# Fitting an antibody to the helical face of an HxlR-type protein

The surface covered here is mostly helical. One helix offers hydrophobic side chains interspersed with charges, mainly acidic, and a neighbouring patch mixes nonpolar and basic residues. It belongs to an HTH hxlR-type domain-containing protein from Actinomycetes, and the binder is an antibody Fv.

Target: MHTVPDLRAHGGADAFLRNCASRAVLDLLTNKWVCLVVGALRPGTMRFGELRRRLDGVTQKMLTQTLRDLERAGLVHRAVYPSVPPRVEYSLTPLGQNVAGLMDAIRVWSEEHIDDIRTAQEAYDTKAGEELQPV

Starting design: VH: EVKLDETGGGLVQPGRPMKLSCVASGFDISDKYMNWVRQSPEKGLEWVAQIAPEYYFYETYYSDSVKGRFTISRDDSKSSVYLQMNNLRVEDMGIYYCTGLYRHTLYWGQGTSVTVSS VL: DVVMTQTPLSLPVSLGDQASISCRSSQSLENFLGLILVRWYLQKPGQSPKVLIYKASNRASGVPDRFSGSGSGTDFTLKISRVEAEDLGVYFCSQYLTYQYTFGGGTKLEIK

Backbone model:
């Protein structure tokens, strides 16, 4: 039996979740722009402008911050080539490729089963409508 | 009945553009990933491009052989997928198929022929 | 890119024979969920390809049970237990581990 935690010190379940290392990783990996940038870099190296054109709706500020977060996490490698103007390229690290593989698996599962999900939703909605009818 | 119908192929000179269209019927493409795949006698089947559904922001993907020259797009209200092909080369010649996955079956259209010749 | 190497290139058979077609990938085709992402197709003369097998061993709807797929890791096999005239055409394997699909070079099944 573990000791009862001091609820004042931890704020209950919410404090526990704030201290969980896996939550910090999940927060990064569920970010929309993180997912889209990792997906875009899966095939190979891209420049900032190519990424921005690929990712409709991303601002320069948001893409810059996303790439910095990914570089800081060790998922993206940033290469700077001295030219006029300087050329900056981004690629996935080995850890980044591993994460991309996980994301690809989720995407394939979703593509394969979206119709199974739609069928179940339709069945539920039909049954719910029948149960609500007065008779 | 599920169908994919490609149109827009034909004879084109090297360096010229061409636009292919694919119309789907018998299923809703709005939540589907859609692809173009081409076939030539010398190279066999080659994946060309993919476009994600709306909820994944229509993200696009291209093979290295067509990057920068081809653009895939879609109009879900017309149940249609397009392939804009710019700066066509002889090696782009072949039959182009539109594909989509529905209920565990990958459907292919009948294909549209693209001939690149001077 | 994931390379798919398919053998043989041509497979002459008599009706009623067993046929076996091999496909080898340059890397494992198993994803994080343990799914083996290989499809097999038949293209009959004058037609577009049609899927026979998905996830390495699952028969698509309407495909006769004389067709079977097997394999793991990098080695995959399509077997036809009793070849019929309607089975003639070119067979392709493909991988769909990612959106960057790649295809084998094809195997022509023909009657001698």
């Amino acid at each position: 039996m573990h000791t009862v935690p001091d609820l004042r010190a931890h704020g209950g379940a919410d404090a526990f979740l704030r201290n969980c290392a896996s939550r910090a990783v999940l927060d990064l990996l569920t970010n929309k722009w993180v997912c889209l940038v990792v997906g875009a870099l899966r095939p190979g190296t891209m420049r900032f402008g190519e990424l921005r054109r690929r990712l409709d709706g991303v601002t320069q500020k948001m893409l810059t911050q996303t790439l910095r977060d990914l570089e800081r996490a060790g998922l993206v490698h940033r290469a700077v080539y001295p030219s006029v103007p300087p050329r900056v390229e981004y690629s996935l690290t080995p850890l980044g490729q591993n994460v991309a593989g996980l994301m690809d698996a989720i995407r394939v599962w979703s593509e394969e089963h979206i119709d199974d999900i739609r069928t179940a939703q339709e069945a539920y909605d039909t049954k719910a409508g029948e149960e609500l009818q007065p008779v | 009945e599920v169908k994919l119908d490609e149109t827009g192929g034909g004879l084109v000179q090297p360096g010229r553009p061409m636009k292919l269209s694919c119309v789907a019927s018998g299923f809703d493409i709005s939540d589907k990933y859609m692809n173009w795949v081409r076939q030539s006698p010398e190279k066999g089947l080659e994946w060309v491009a993919q476009i994600a559904p709306e909820y994944y922001f229509y993200e696009t993907y291209y093979s290295d052989s067509v990057k920068g020259r081809f653009t895939i797009s879609r109009d879900d209200s017309k149940s249609s997928v397009y392939l804009q092909m710019n700066n066509l080369r002889v090696e782009d010649m072949g039959i182009y198929y539109c594909t989509g996955l529905y209920r565990h079956t990958l459907y292919w259209g009948q294909g549209t022929s693209v001939t690149v010749s001077s | 890119d994931v390379v798919m190497t398919q053998t043989p290139l041509s497979l002459p058979v008599s009706l009623g024979d067993q046929a076996s077609i091999s496909c080898r990938s340059s890397q494992s085709l198993e994803n994080f969920l343990g799914l083996i992402l290989v499809r097999w197709y038949l293209q009959k003369p004058g037609q577009s390809p049609k899927v026979l097998i998905y996830k390495a061993s699952n028969r698509a709807s309407g495909v006769p049970d004389r067709f079977s797929g097997s394999g793991s890791g990098t080695d995959f096999t399509l077997k036809i237990s009793r070849v019929e005239a309607e089975d003639l055409g070119v067979y392709f394997c493909s991988q769909y581990l990612t959106y960057q699909y790649t295809f084998g070079g094809g195997t022509k099944l023909e009657i001698k």

All structures and binding effects described here are predicted by computation, not measured. Binder residues carry HC (heavy chain) or LC (light chain), numbered sequentially along each chain; unprefixed residues are the target's. Each design mutates the baseline, the best design so far.

## HC D to L at position 31, HC E to K at 59, LC Y to S at 101

HC D31 packs against I114 and forms a salt bridge with R118, but lies near acidic D115. HC E59 grazes A40 and R54, and LC Y101 grazes E111.

The design ranks level with the baseline, which stays. HC L31 keeps the packing, shedding both attraction and repulsion, while HC K59 reaches L36 but approaches positive R54. Gains and losses may cancel.

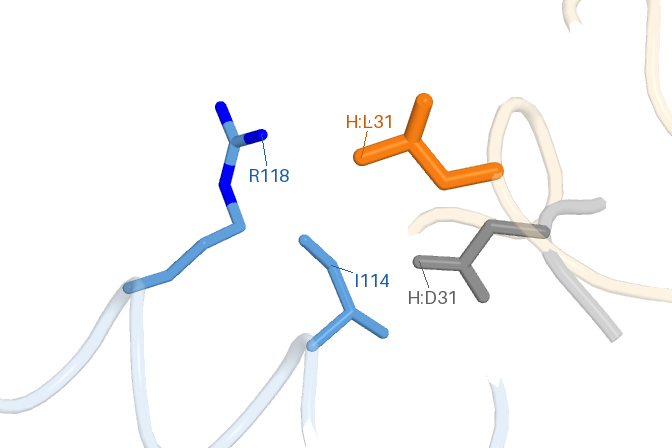
HC D to L at position 31 beside I114 and R118, with the old side chain gray, the new orange and target residues blue. These views use one predicted model apiece and draw its polar contacts as dashes; the text counts only contacts that most of the models share.

## HC K to Y at position 32, LC F to I at 32

HC K32 pairs with D115, while LC F32 rests on N98, G101 and L102.

Predicted binding is far weaker, and no reliable pose emerges. Losing the charge pair, the broad ring or both could be responsible.

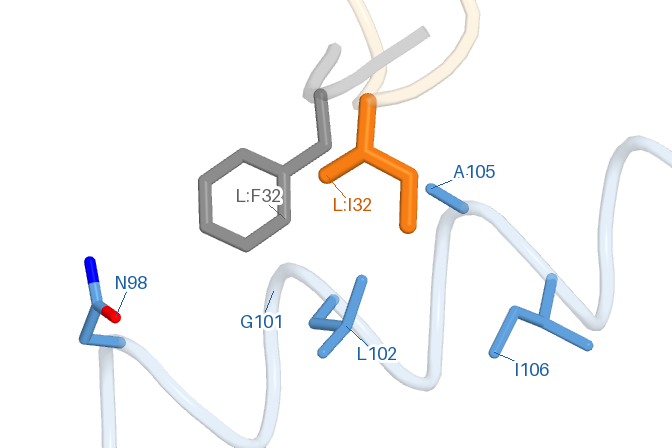
LC F to I at position 32, overlaid on the baseline pose near N98, G101 and L102.

## HC F to D at position 57, HC L to G at 101, LC Y to R at 101

HC F57 lies against target K32. HC L101 packs on E111, which LC Y101 only brushes.

This design scores far below the baseline and cannot be placed confidently. Stripping away two hydrophobic contacts is a plausible cause.

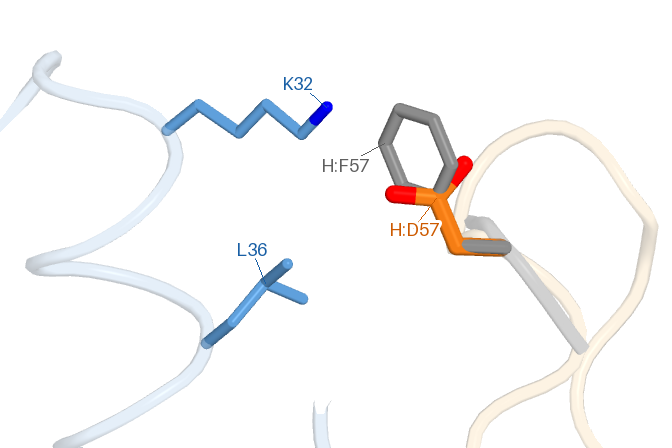
HC F to D at position 57, overlaid on the baseline pose near target K32 and L36.

## HC Q to E at position 50, LC L to D at 33, LC L to Y at 37

HC Q50 hydrogen-bonds to R107; LC L33 and LC L37 cover W109 and V108, respectively.

The combination ranks far worse, with no dependable pose. Aspartate beside tryptophan may be costly, since burying a charge sacrifices its hydration.

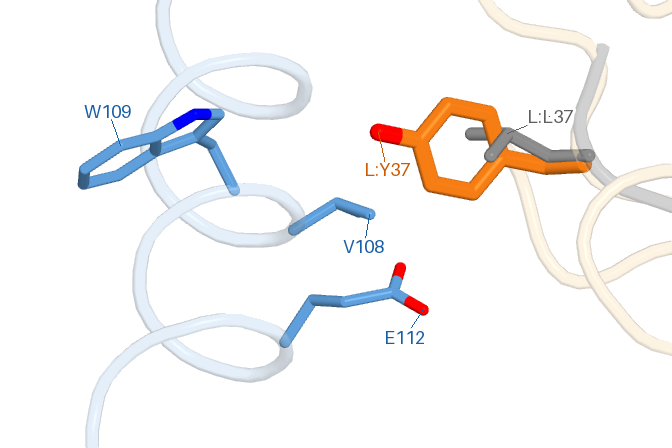
LC L to Y at position 37, overlaid on the baseline pose near V108, W109 and E112.

## HC Y to F at position 56, HC Y to H at 102, LC Y to S at 99

HC Y56 has no stable contact, HC Y102 packs on D115, and LC Y99 skims G39, R42, P43 and R107.

The design outperforms the baseline in silico and replaces it. HC F56 settles against I106, R107 and S110, while the other two positions lose contact. Without its hydroxyl, the ring probably buries more easily, though no mutation is tested alone.

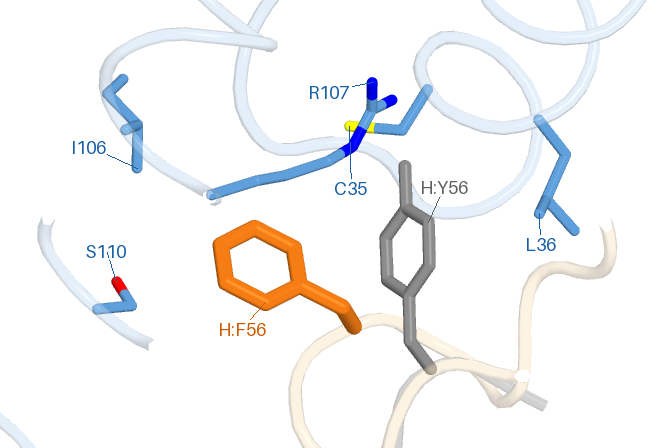
HC Y to F at position 56 beside I106, R107 and S110.

## HC F to W at position 57, LC L to Y at 33, LC Q to F at 100

HC F57 now spans target K32, C35 and L36. LC L33 touches W109, and LC Q100 grazes P43.

Predicted binding is weaker. LC F100 packs on P43, but HC W57 trades L36 for N31 and LC Y33 leaves W109. The larger rings may fit poorly.

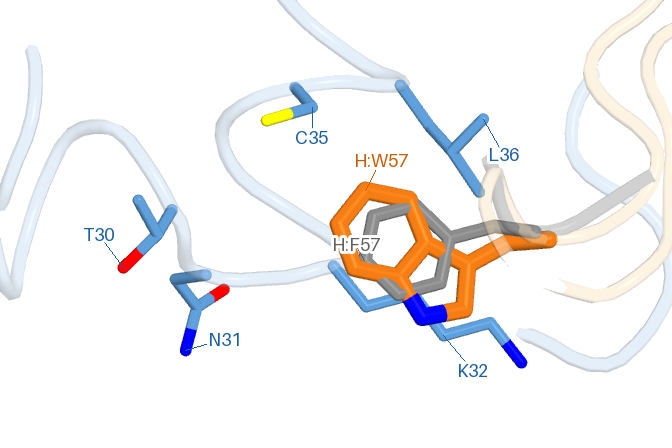
HC F to W at position 57 beside target N31, K32, C35 and L36.

## HC F to L at position 56, LC L to V at 33

HC F56 covers I106, R107 and S110, and LC L33 meets W109.

Together, the mutations are expected to reduce affinity. HC L56 retains only R107, and LC V33 moves to A105. Both remain hydrophobic, suggesting that reach matters too.

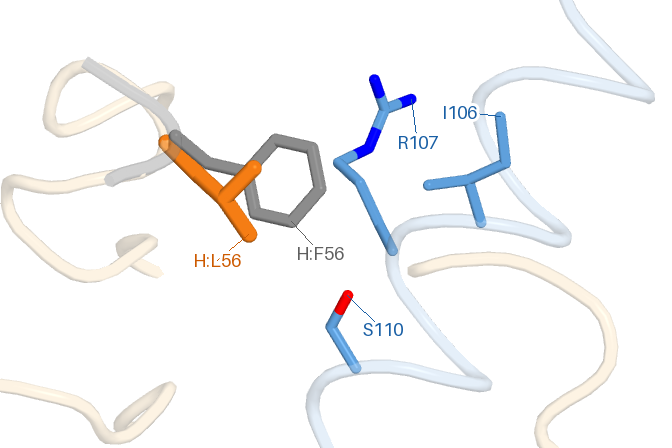
HC F to L at position 56 beside I106, R107 and S110.

## HC Y to F at position 55, HC L to T at 101, LC T to V at 98

HC Y55 packs on S110 and I114, HC L101 on E111, and LC T98 on D104.

The design ranks worse. HC T101 adds a hydrogen bond to E111, but HC F55 and LC V98 disengage. Their lost hydroxyls may have suited these partly polar surroundings.

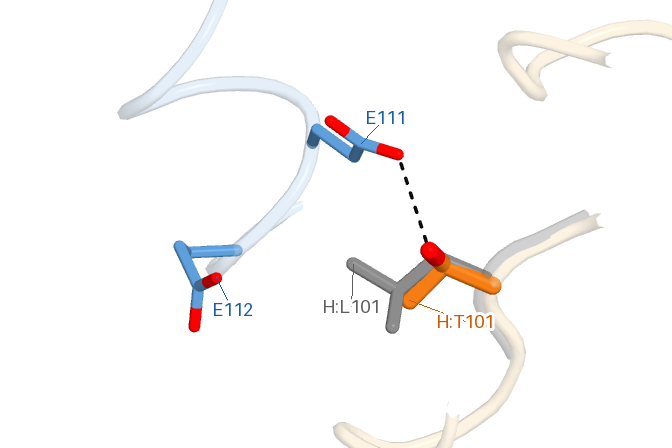
HC L to T at position 101 beside E111 and E112.

## HC Y to F at position 55, HC F to Y at 56, HC R to A at 103

HC Y55 and HC F56 flank S110. HC R103 packs on D115 and bonds to it through the backbone.

This set underperforms in silico. HC A103 keeps only the backbone bond, and HC F55 disengages again. HC Y56 hydrogen-bonds to S110 but leaves I106, consistent with that spot favoring a nonpolar ring.

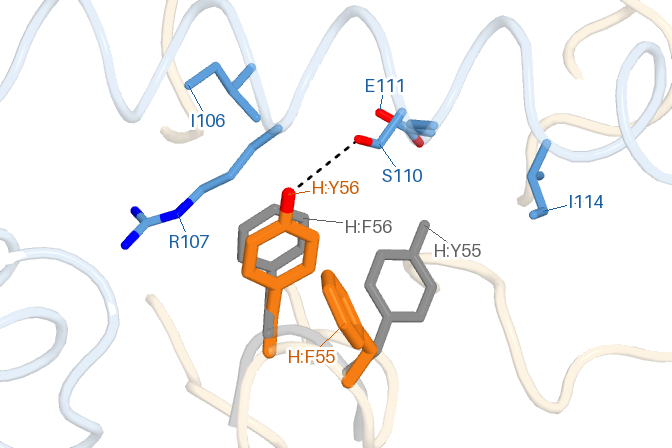
HC F to Y at position 56 and Y to F at 55, beside I106, S110 and I114.

## HC F to Y at position 57, LC Y to F at 96

HC F57 sits on target K32, C35 and L36; LC Y96 lightly touches V108.

The pair scores below the baseline. Both new rings keep those contacts, so local packing does not explain the result. Elsewhere, HC D31 loses I114 and HC Y55 loses S110.

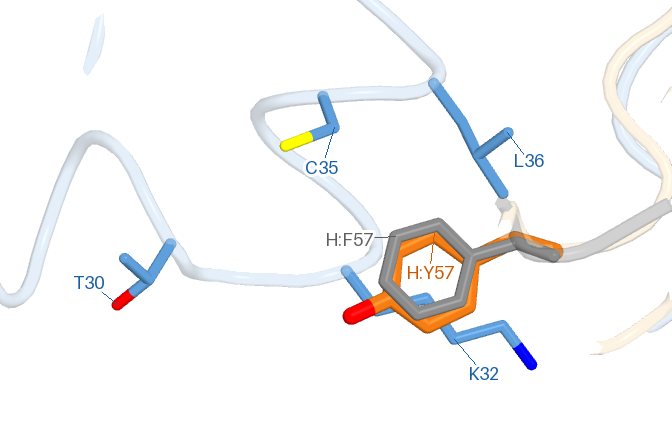
HC F to Y at position 57 beside target K32, C35 and L36.

## HC F to M at position 57, LC F to M at 32

HC F57 covers the patch around C35, and LC F32 covers N98, G101 and L102.

Predicted binding weakens. LC M32 preserves its contacts, but HC M57 holds only target K32. A flexible chain may replace a flat ring poorly.

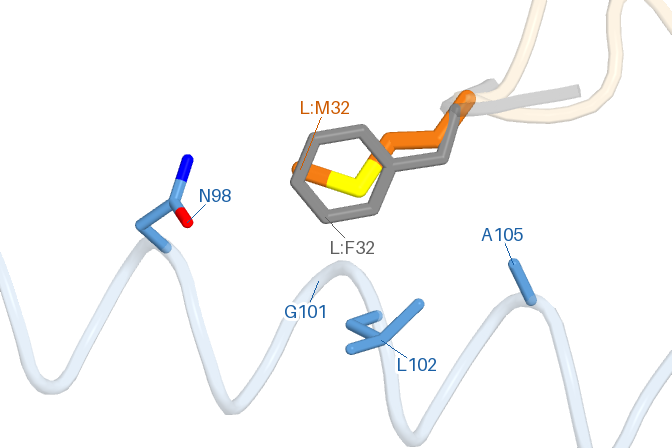
LC F to M at position 32 beside N98, G101 and L102.

## HC E to M at position 59, HC H to Y at 102

In this baseline, HC E59 touches L36 and forms a salt bridge with R107. HC H102 grazes D115.

The design ranks better and becomes the baseline. HC M59 packs on C35, L36 and M103, and the restored HC Y102 regains D115. Hydrophobic coverage may be worth more than the salt bridge, although either mutation could contribute.

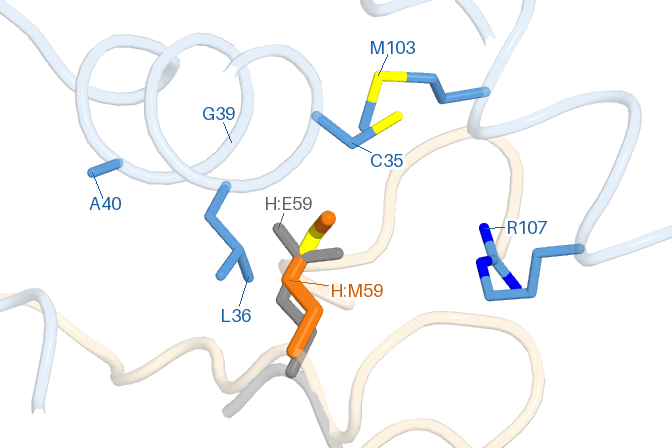
HC E to M at position 59 beside C35, L36, M103 and R107.

## HC K to F at position 32, HC Y to G at 55, HC F to L at 57

HC K32 touches I114 and pairs with D115, HC Y55 brushes S110, and HC F57 spans target K32, C35 and L36.

The design scores far below the baseline, and its pose shifts. HC F32 packs without the salt bridge, HC G55 makes no contact, and HC L57 loses C35 and L36. Both designs replacing HC K32 fall steeply, suggesting its charge matters.

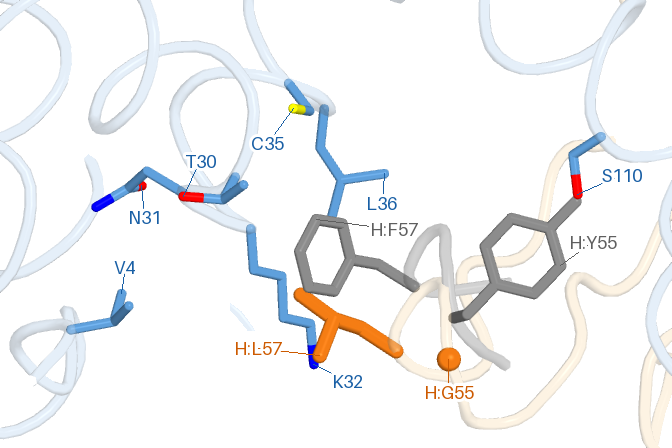
HC F to L at position 57 and Y to G at 55, beside target K32, C35, L36 and S110.

## HC E to F at position 54, HC Y to E at 55, LC F to L at 32

HC E54 has no lasting contact, and HC Y55 skims S110. LC F32 covers N98, G101, L102 and A105.

These mutations are expected to reduce affinity. Neither new HC residue engages, and LC L32 keeps only L102, so lost coverage is a likely contributor.

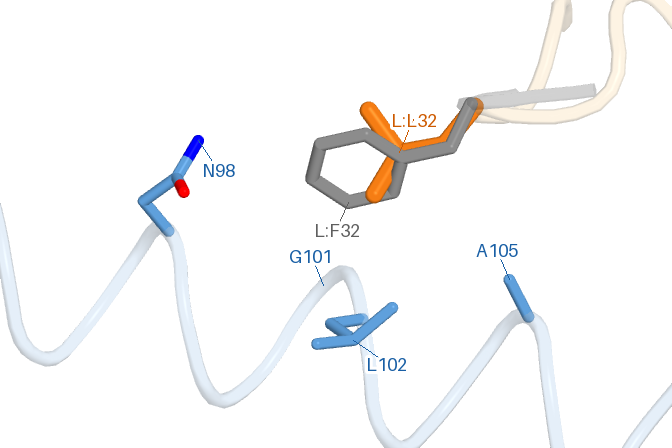
LC F to L at position 32 beside N98, G101, L102 and A105.

## HC E to L at position 54, LC S to G at 99

HC E54 sits clear of the target, while LC S99 now hydrogen-bonds to D104 and R107.

Predicted binding is essentially unchanged, so the baseline stands. HC L54 remains unengaged, and LC G99 merely grazes R107 and V108. The serine's bonds appear dispensable, perhaps because water competes for them.

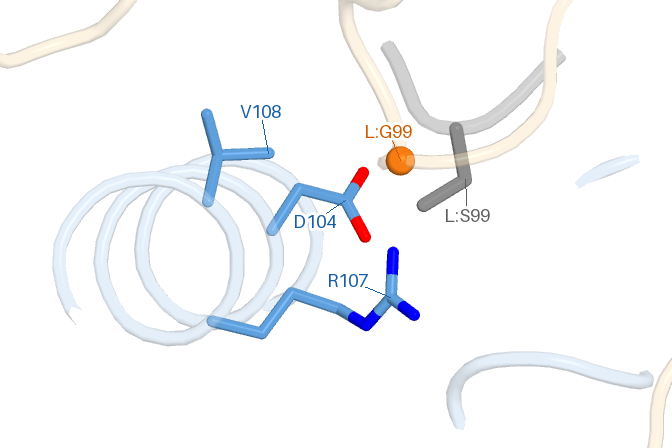
LC S to G at position 99 beside D104, R107 and V108.

## HC T to I at position 105, LC L to S at 97, LC S to Y at 99

HC T105 makes no steady contact. LC L97 bonds to R107 through its backbone, and LC S99 to D104 and R107.

The design scores above the baseline and is carried forward. The restored LC Y99 packs on R42 and makes a backbone bond to D104; LC S97 touches lightly and HC I105 stays unengaged. Tyrosine contributed little contact here initially, so any benefit probably depends on its altered surroundings.

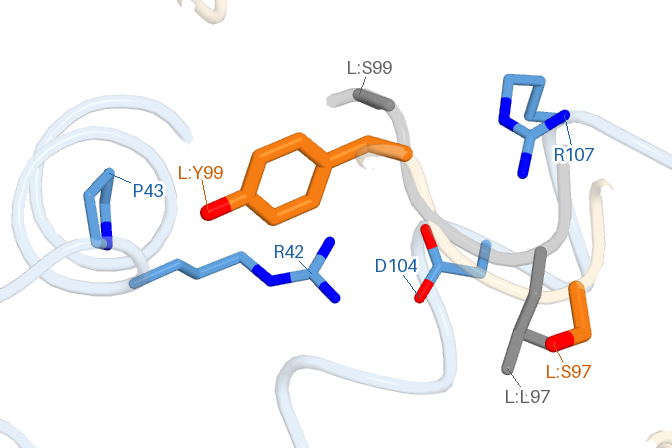
LC S to Y at position 99 and L to S at 97, beside R42, D104 and R107.

## HC D to Y at position 28, HC Q to K at 50, LC F to L at 32

HC D28 forms a salt bridge with R118, HC Q50 grazes R107, and LC F32 covers L102 and A105.

The design underperforms in silico. HC Y28 keeps packing but loses the charge pair, HC K50 brings positive charge near R107, and LC L32 leaves L102. Each could be unfavorable.

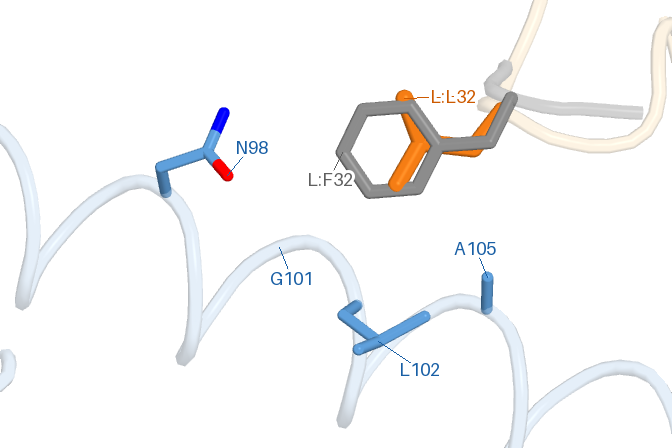
LC F to L at position 32 beside L102 and A105.

## What this target asks of a binder

The best design is the one that introduces HC I105 and LC S97, retaining HC F56 and HC M59 from earlier baselines. It ranks far better than the start, with moderate confidence in its predicted interface.

Final design: VH: EVKLDETGGGLVQPGRPMKLSCVASGFDISDKYMNWVRQSPEKGLEWVAQIAPEYFFYMTYYSDSVKGRFTISRDDSKSSVYLQMNNLRVEDMGIYYCTGLYRHILYWGQGTSVTVSS VL: DVVMTQTPLSLPVSLGDQASISCRSSQSLENFLGLILVRWYLQKPGQSPKVLIYKASNRASGVPDRFSGSGSGTDFTLKISRVEAEDLGVYFCSQYSTYQYTFGGGTKLEIK

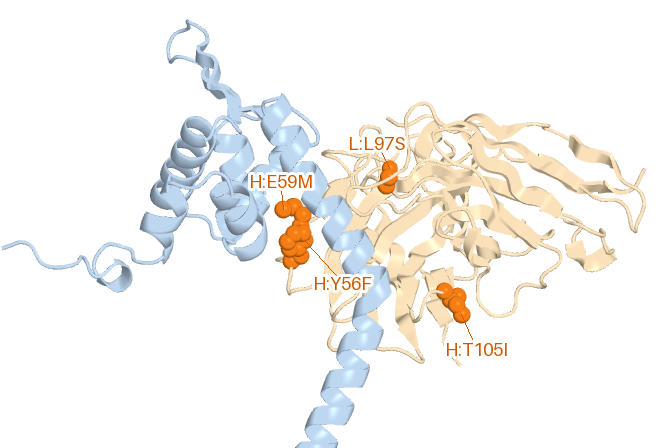
The final complex, with the target pale blue, the binder pale orange and side chains differing from the start as orange spheres.

The predictions favor hydrophobic coverage of C35, L36, M103 and I106, supplied by phenylalanines at HC 56 and 57 and methionine at HC 59. They also favor LC F32 over L102 and A105, and a tyrosine at HC 55 beside S110.

Around this packing, the favored charges are complementary: HC K32 meets D115, LC K55 meets E112, and HC D28 and HC D31 meet R118. LC Y96, LC T98 and LC Y101 hydrogen-bond to R107.

Because mutations came in groups, these preferences remain inferences. The predictions argue against shrinking, enlarging or hydroxylating the key phenylalanines, replacing HC K32 with a ring, and putting charge at HC 50 or on hydrophobic contacts.